# Editing a minibinder against a Bacillus TRAG family protein

The target is a TRAG family protein from Bacillus, possibly a single domain of it. Its binding site is largely helical and mixes nonpolar and polar side chains.

Target sequence: MESATNLLAGIILYLNQRHGNLYYLDLEKVREFVQQAKEKDPYLLELSELLKKDHPAYQMFSVLALSAKETRQGTISTLLRILDEQQEQYEKLEKQREYLGFQY

Starting minibinder, 67 residues: GPEERARRQFAVSLTALGIALGKPPSPEIIERIRDIIRDNPDAPSMDIVSAVLRLAFSQFAKDKAAQ

Co-folded model of the target and the binder:
């Protein structure tokens, strides 16, 4: 949980800086990033090599990229499961809002 | 500057809350985020966003348990 939370924080900070507009960052874009990191094992290492060392996510990506593959892939899979759970909860609340006429 | 940095931390924290809660944050949680940022002016953004995410997941678990 703590490692997946730290990874998520790093991803949000990375995508926020890369895009320069928080308005476009959502759960779907974060999930896409996590899926890429799951599918391509060296993804985080390659990304950390492109980041400046003072980037807020640099140390998180570097530490995870240099960890054992099982630890890295376990953390990524845990995060993907968390994001899927949040997506399911969001969809439930969307259905309840439509039924009740509820506004956010 | 430090004001600009705090504004950026607040903005990204709101995004993190939305992702972690699966719904808009309450005014109470928003004020706790302001307190976290204000009380930790020298903290790296990683630490701020991680603390915000832990807060959001704790609130999500409480909300789920109350169902």
């Amino acid at each position: 949980m703590e490692s997946a939370t730290n990874l998520l924080a790093g991803i949000i900070l990375y995508l926020n800086q890369r895009h320069g507009n928080l308005y476009y960052l959502d759960l779907e874009k974060v999930r896409e990033f996590v899926q890429q990191a799951k599918e391509k094992d060296p993804y985080l290492l390659e990304l950390s090599e492109l980041l400046k060392k003072d980037h807020p996510a640099y140390q998180m990506f570097s530490v995870l990229a240099l960890s054992a593959k099982e630890t890295r892939q376990g953390t990524i899979s845990t995060l993907l499961r968390i994001l899927d759970e949040q997506q399911e909860q969001y969809e439930k609340l969307e259905k309840q809002r439509e039924y009740l006429g509820f506004q956010y | 500057g430090p004001e600009e940095r705090a504004r950026r931390q607040f903005a990204v924290s709101l995004t993190a809350l939305g992702i972690a809660l699966g719904k808009p944050p309450s005014p109470e949680i928003i004020e706790r985020i302001r307190d976290i940022i204000r009380d930790n002016p020298d903290a790296p953004s990683m630490d701020i966003v991680s603390a915000v995410l832990r807060l959001a997941f704790s609130q999500f678990a409480k909300d789920k348990a109350a169902q």

The binder uses helices 1 and 3. Its Val12, Ile19, Val49, Leu53 and Phe57 cover a nonpolar patch that includes target Leu8, Ala9, Ile12 and Leu13. All structures and binding effects here are computed rather than measured.

Each mutant carries edits to the binder and is compared with the parent sequence, the best design so far.

## 1. Ser45Trp, Val49Phe, Ser50Leu

Together, Ser45Trp, Val49Phe and Ser50Leu are predicted to diminish binding sharply. In the parent's helix 3, Ser45 and Val49 touch target Leu13, and Ser50 hydrogen-bonds to target Asn6. The mutant cannot be placed reliably, perhaps because the larger side chains crowd this face. The parent sequence stays.

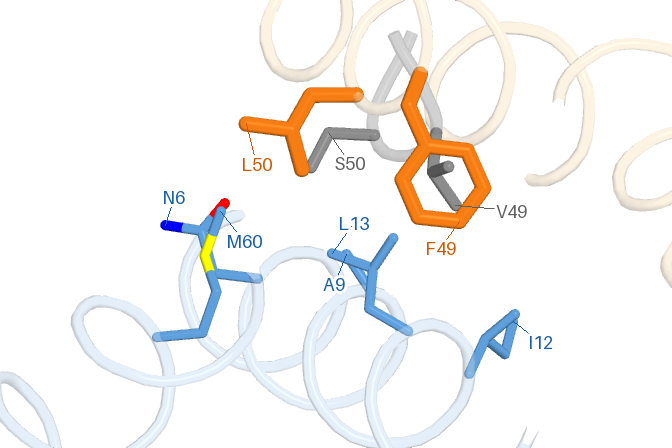
Val49Phe and Ser50Leu near target Asn6, Ala9 and Leu13, with old side chains gray, new ones orange and target residues blue. Dashes in these pictures mark polar contacts in a single prediction; the text follows the consensus of the predictions, so the two can differ.

## 2. Ile19Val, Val49Phe, Phe57Leu

The Ile19Val, Val49Phe and Phe57Leu mutant is predicted to bind far worse and is dropped. In the parent, Ile19 meets target Ile12, Asp26 and Leu27, while Phe57 covers target Leu8 and Ile82. Shrinking both while enlarging Val49 may spoil the fit, but no dependable complex emerges to show this.

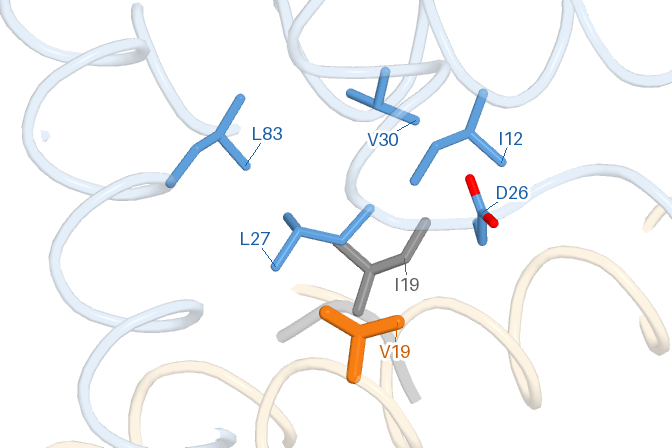
Ile19Val, overlaid on the parent's pose, near target Ile12, Asp26 and Leu27.

## 3. Gly1Ser

Gly1Ser is predicted to boost binding and joins the parent sequence. Neither residue at this terminal loop position holds a contact with the target. Binder Ile19 newly touches target Leu25, but the contacts do not readily explain the gain.

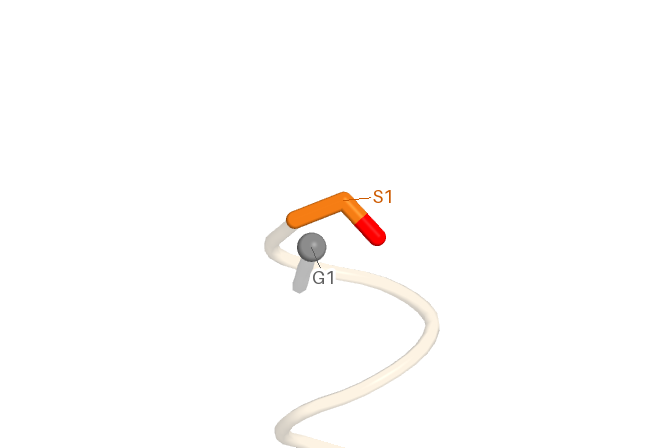
Gly1Ser, with no target residue close enough to draw.

## 4. Val49His, Leu53Glu, Phe60Met

Combining Val49His, Leu53Glu and Phe60Met is predicted to diminish binding greatly, so the parent stands. Binder Val49 and Leu53 normally share target Ala9, and Phe60 rests on target Gln86 and Gln89. The mutant's placement is uncertain; burying histidine and charged glutamate against a nonpolar surface is probably costly.

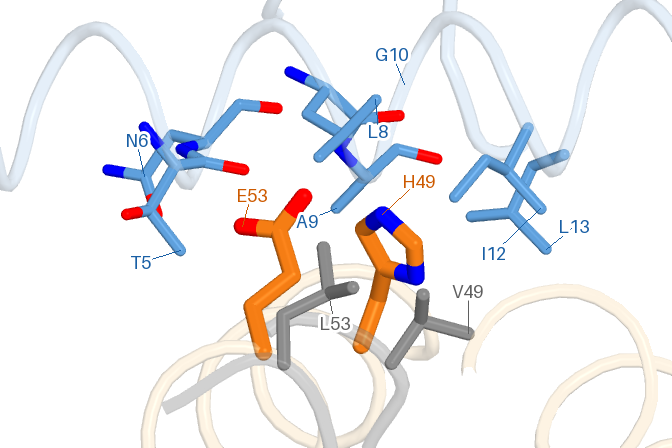
Leu53Glu and Val49His, overlaid on the parent's pose, near target Leu8, Ala9, Ile12 and Leu13.

## 5. Leu17Ala, Phe60Arg

With Leu17Ala and Phe60Arg, the mutant is predicted to bind better and becomes the parent sequence. In helix 3, Arg60 preserves the packing against target Gln86 and Gln89 and adds a hydrogen bond to Gln86, which a phenyl ring cannot supply. Position 17 in helix 1 has no lasting target contact in either form. The new bond may help, although neither edit is tested alone.

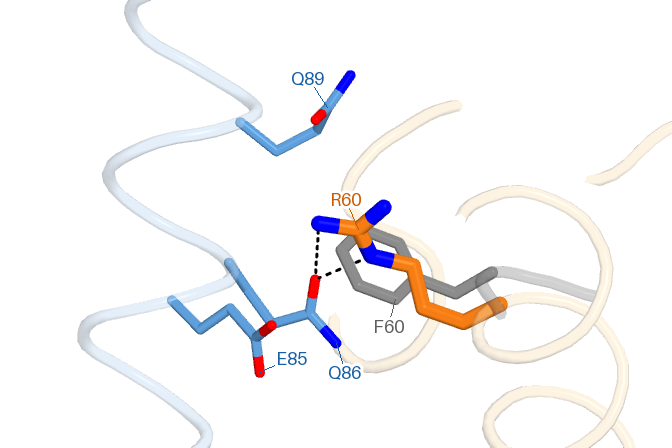
Phe60Arg beside target Glu85, Gln86 and Gln89.

## 6. Ser50Lys

Ser50Lys leaves predicted binding about the same and is not kept. Lysine lies against target Asn6 instead of hydrogen-bonding to it. Binder Arg54 gains a salt bridge to target Glu2, while binder Met46 loses target Asn6 and Gly10. These changes may offset each other.

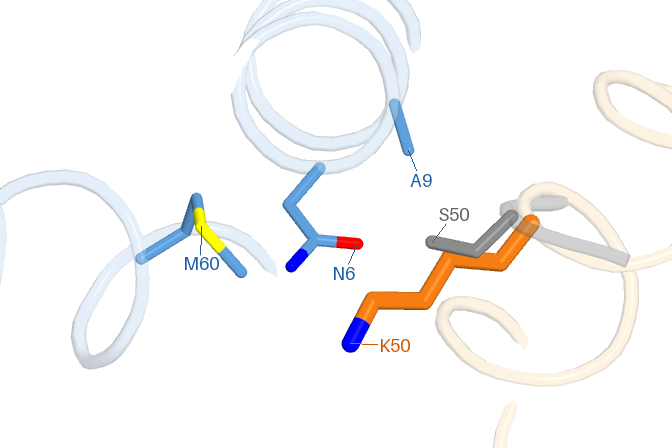
Ser50Lys beside target Asn6, Ala9 and Met60.

## 7. Ile19Phe

Ile19Phe is predicted to make little difference to binding, and the parent stays. The ring keeps target Leu27, gives up Ile12 and Asp26, and reaches Leu8, Leu25, Val30, Leu83 and Tyr90. This pocket apparently accepts a larger hydrophobic group without rewarding it.

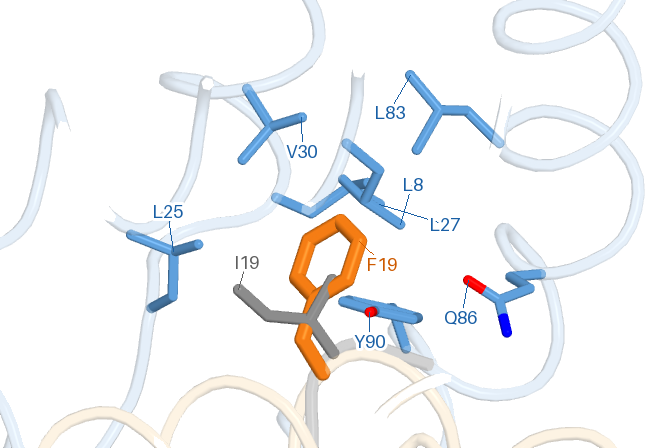
Ile19Phe among target Leu8, Leu27, Val30, Leu83 and Tyr90.

## 8. Leu21Glu, Arg54Asp, Gln67Met

A mutant carrying Leu21Glu, Arg54Asp and Gln67Met is predicted to bind much worse and is set aside. In the parent, Leu21 in helix 1 grazes target Gln86, and Arg54 in helix 3 grazes target Thr5 and Asn6. Both contacts vanish and the binder shifts; its terminal residue 67 engages nothing on the target either way. The new negative charges may be repelled by acidic target residues such as Glu2.

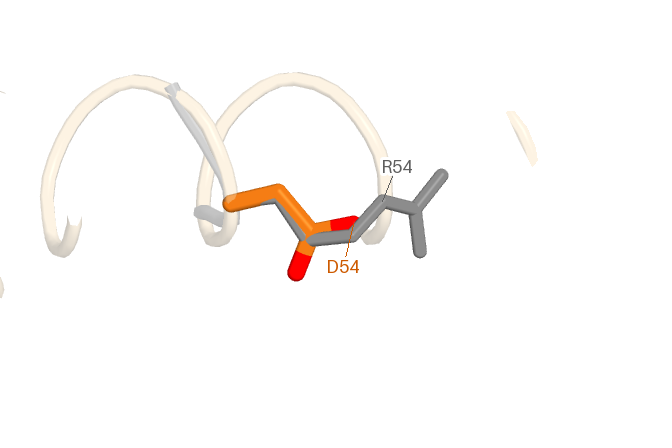
Arg54Asp, with the parent overlaid on the new pose and no target residue close enough to draw.

## 9. Ile19Met, Ala20Ser

Ile19Met with Ala20Ser is predicted to diminish binding severely, and neither is kept. The parent's Ile19 occupies the pocket by target Leu27, and Ala20 forms a backbone hydrogen bond with target Gln86. Flexible methionine or polar serine might unsettle this part of helix 1, but the mutant yields no trustworthy arrangement to inspect.

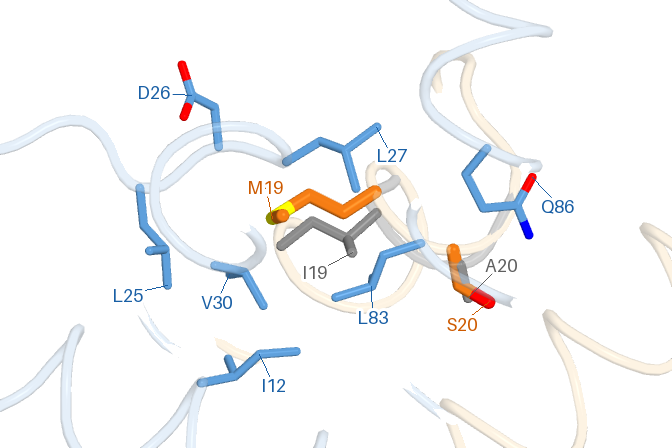
Ile19Met and Ala20Ser, overlaid on the parent's pose, near target Ile12, Leu27 and Gln86.

## 10. Lys64Glu

Predicted binding is essentially unchanged by Lys64Glu, so lysine stays. Reversing this charge late in helix 3 removes a salt bridge to target Glu85, while binder Arg54 gains a hydrogen bond to target Asn6. Either the bridge contributes little or the new bond may compensate.

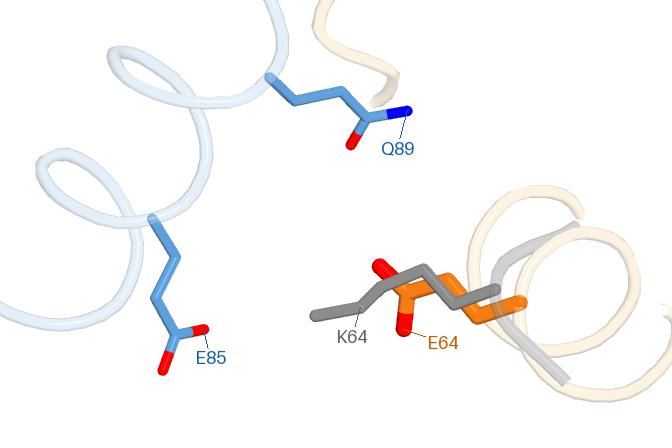
Lys64Glu near target Glu85 and Gln89.

## 11. Met46Leu, Val49Leu, Arg60Lys

The Met46Leu, Val49Leu and Arg60Lys mutant is predicted to bind far worse and is discarded. Binder Leu46 keeps target Ala9 and Leu13 but loses Asn6, Gly10 and Met60. Binder Leu49 adds target Ile12, and Lys60 hydrogen-bonds to target Gln86 and Gln89. These contacts do not clearly explain so large a loss, though extra bulk at position 49 is a recurring suspect.

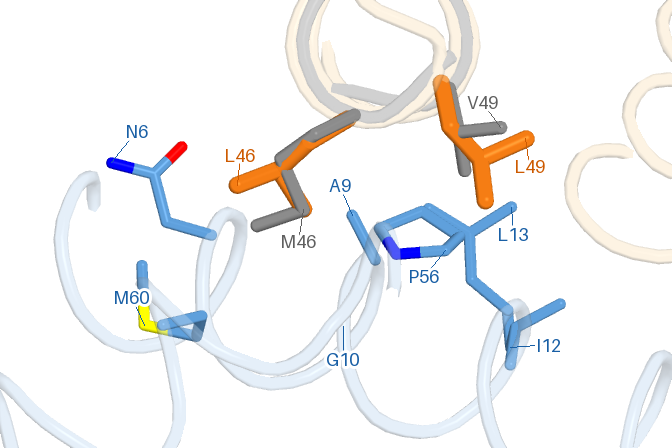
Met46Leu and Val49Leu near target Ala9, Ile12, Leu13 and Met60.

## 12. Met46Ala, Ser50Lys, Arg60His

Met46Ala, Ser50Lys and Arg60His together are predicted to boost binding, and all enter the parent sequence. Binder Ala46 retains only target Met60, while Lys50 trades serine's hydrogen bond for packing against target Asn6 and Met60. Binder His60 touches target Gln86 without arginine's hydrogen bond.

Elsewhere, binder Ile19 reaches target Leu8, Leu21 forms a backbone hydrogen bond with target Gln89, and Arg54 pairs with target Glu2. Binder Val12 and Ser45 lose target Leu13. A smaller residue 46 may let the helices settle differently. Ser50Lys alone is neutral, so the gain probably needs at least one of its companions.

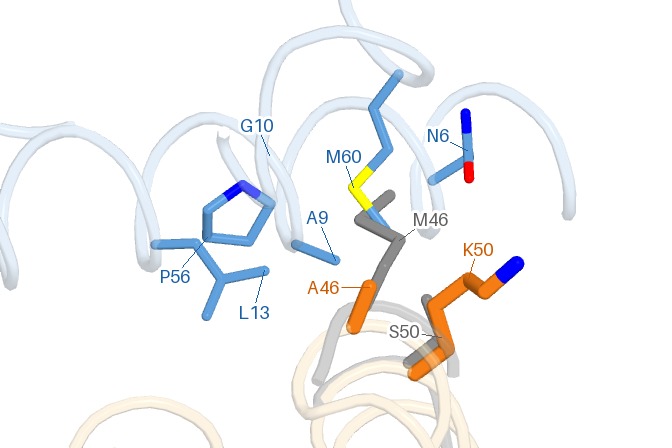
Met46Ala and Ser50Lys near target Asn6, Leu13 and Met60.

## 13. Ala16Pro, Gly18Ala, Ala20Glu

Introducing Ala16Pro, Gly18Ala and Ala20Glu is predicted to diminish binding steeply; the parent remains. In its helix 1, Ala16 brushes target Ile12, Gly18 has no persistent target partner, and Ala20 makes the backbone bond with target Gln86. No convincing complex results. Proline may distort the helix, and glutamate may fit poorly where alanine sits.

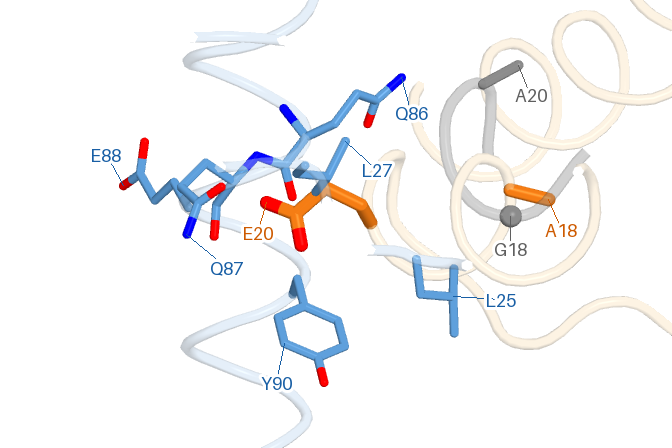
Ala20Glu and Gly18Ala, overlaid on the parent's pose, near target Leu25, Gln86 and Tyr90.

## 14. Ala11Arg, Val12Ile, His60Arg

With Ala11Arg, Val12Ile and His60Arg, the mutant is predicted to bind about as well as the parent and is not adopted. In helix 1, Arg11 firms up a marginal contact with target Asn21, and the new isoleucine keeps target Asn16 while adding target Ile12. Binder Arg60 exchanges packing against target Gln86 for a hydrogen bond to Gln89. The added contacts bring no evident net benefit.

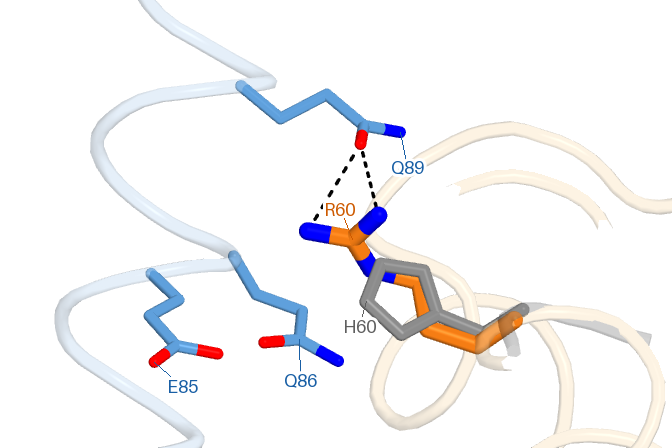
His60Arg beside target Glu85, Gln86 and Gln89.

## 15. Val12Ala, Thr15Val, Lys50Arg

Val12Ala, Thr15Val and Lys50Arg leave predicted binding roughly level, so the parent is retained. Binder Ala12 still touches target Asn16, and Arg50 still meets target Asn6 and Met60. Lacking threonine's hydroxyl, Val15 loses the hydrogen bond to the target's Tyr23 backbone and contacts target Ile12 instead of Tyr23 and Tyr24. New backbone hydrogen bonds, linking binder Arg8 with target Asn16 and binder Gly18 with target Tyr90, may compensate.

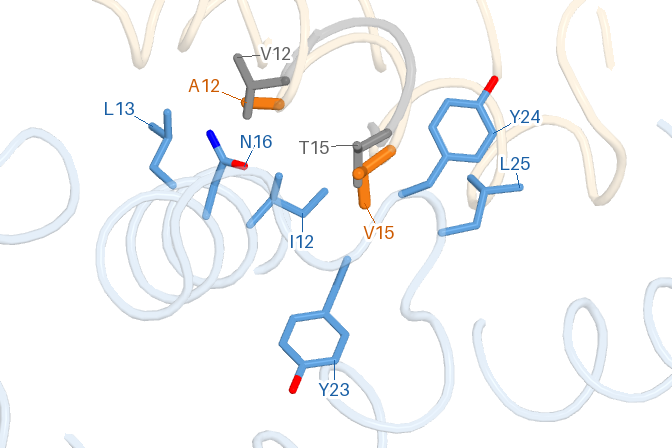
Thr15Val and Val12Ala near target Ile12, Asn16, Tyr23 and Tyr24.

## 16. Ala11Pro

Ala11Pro has little predicted effect on binding and is not carried forward. A glancing contact moves from target Asn21 to Tyr23, and binder His60 loses target Gln86. This peripheral position in helix 1 seems to tolerate even proline.

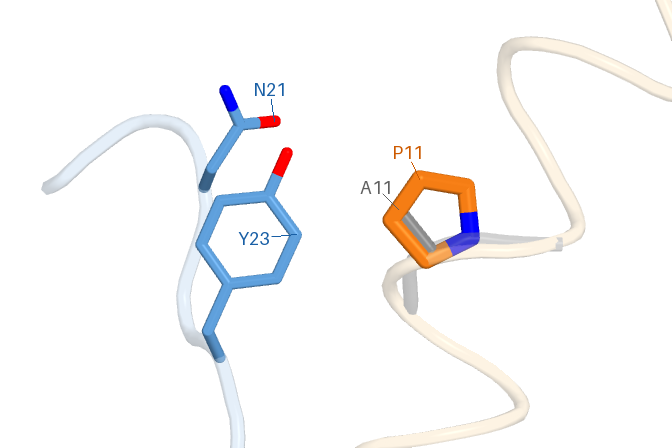
Ala11Pro near target Asn21 and Tyr23.

## What the target wants from a binder

Mutant 12 is the best design overall and is predicted to bind far better than the start. It carries Gly1Ser, Leu17Ala, Met46Ala, Ser50Lys and Phe60His.

Final sequence: SPEERARRQFAVSLTAAGIALGKPPSPEIIERIRDIIRDNPDAPSADIVKAVLRLAFSQHAKDKAAQ

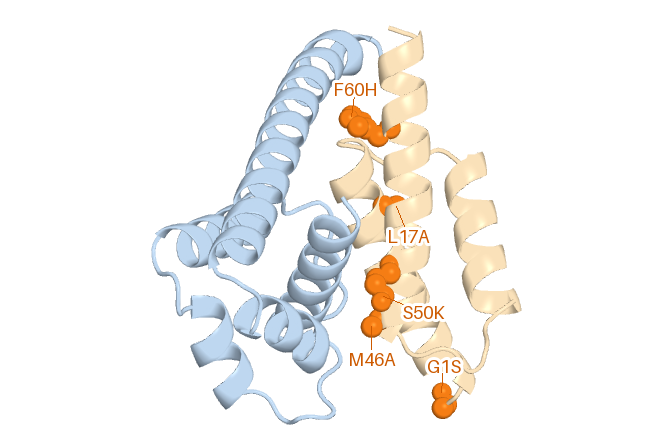
The final complex, with the target pale blue, the binder pale orange and side chains that differ from the start as orange spheres.

The predictions favor a hydrophobic center, with binder Ile19, Val49, Leu53 and Phe57 covering target Leu8, Ala9, Ile12, Leu13, Leu27 and Ile82. Position 19 also accepts phenylalanine. Around this center, they favor small Ala46 combined with long, basic Lys50, and histidine or arginine at position 60 facing the target's glutamines. Binder Ala20 and Leu21 make backbone hydrogen bonds with those glutamines, and Arg54 complements target Glu2. Binder positions 11, 12, 15 and 64 tolerate the replacements tried.

The predictions disfavor mutants that enlarge Val49, replace Ala20 with a polar residue, put proline at position 16, or add acids at positions 21, 53 or 54. Each of these edits appears only alongside others, so its individual cost remains an inference.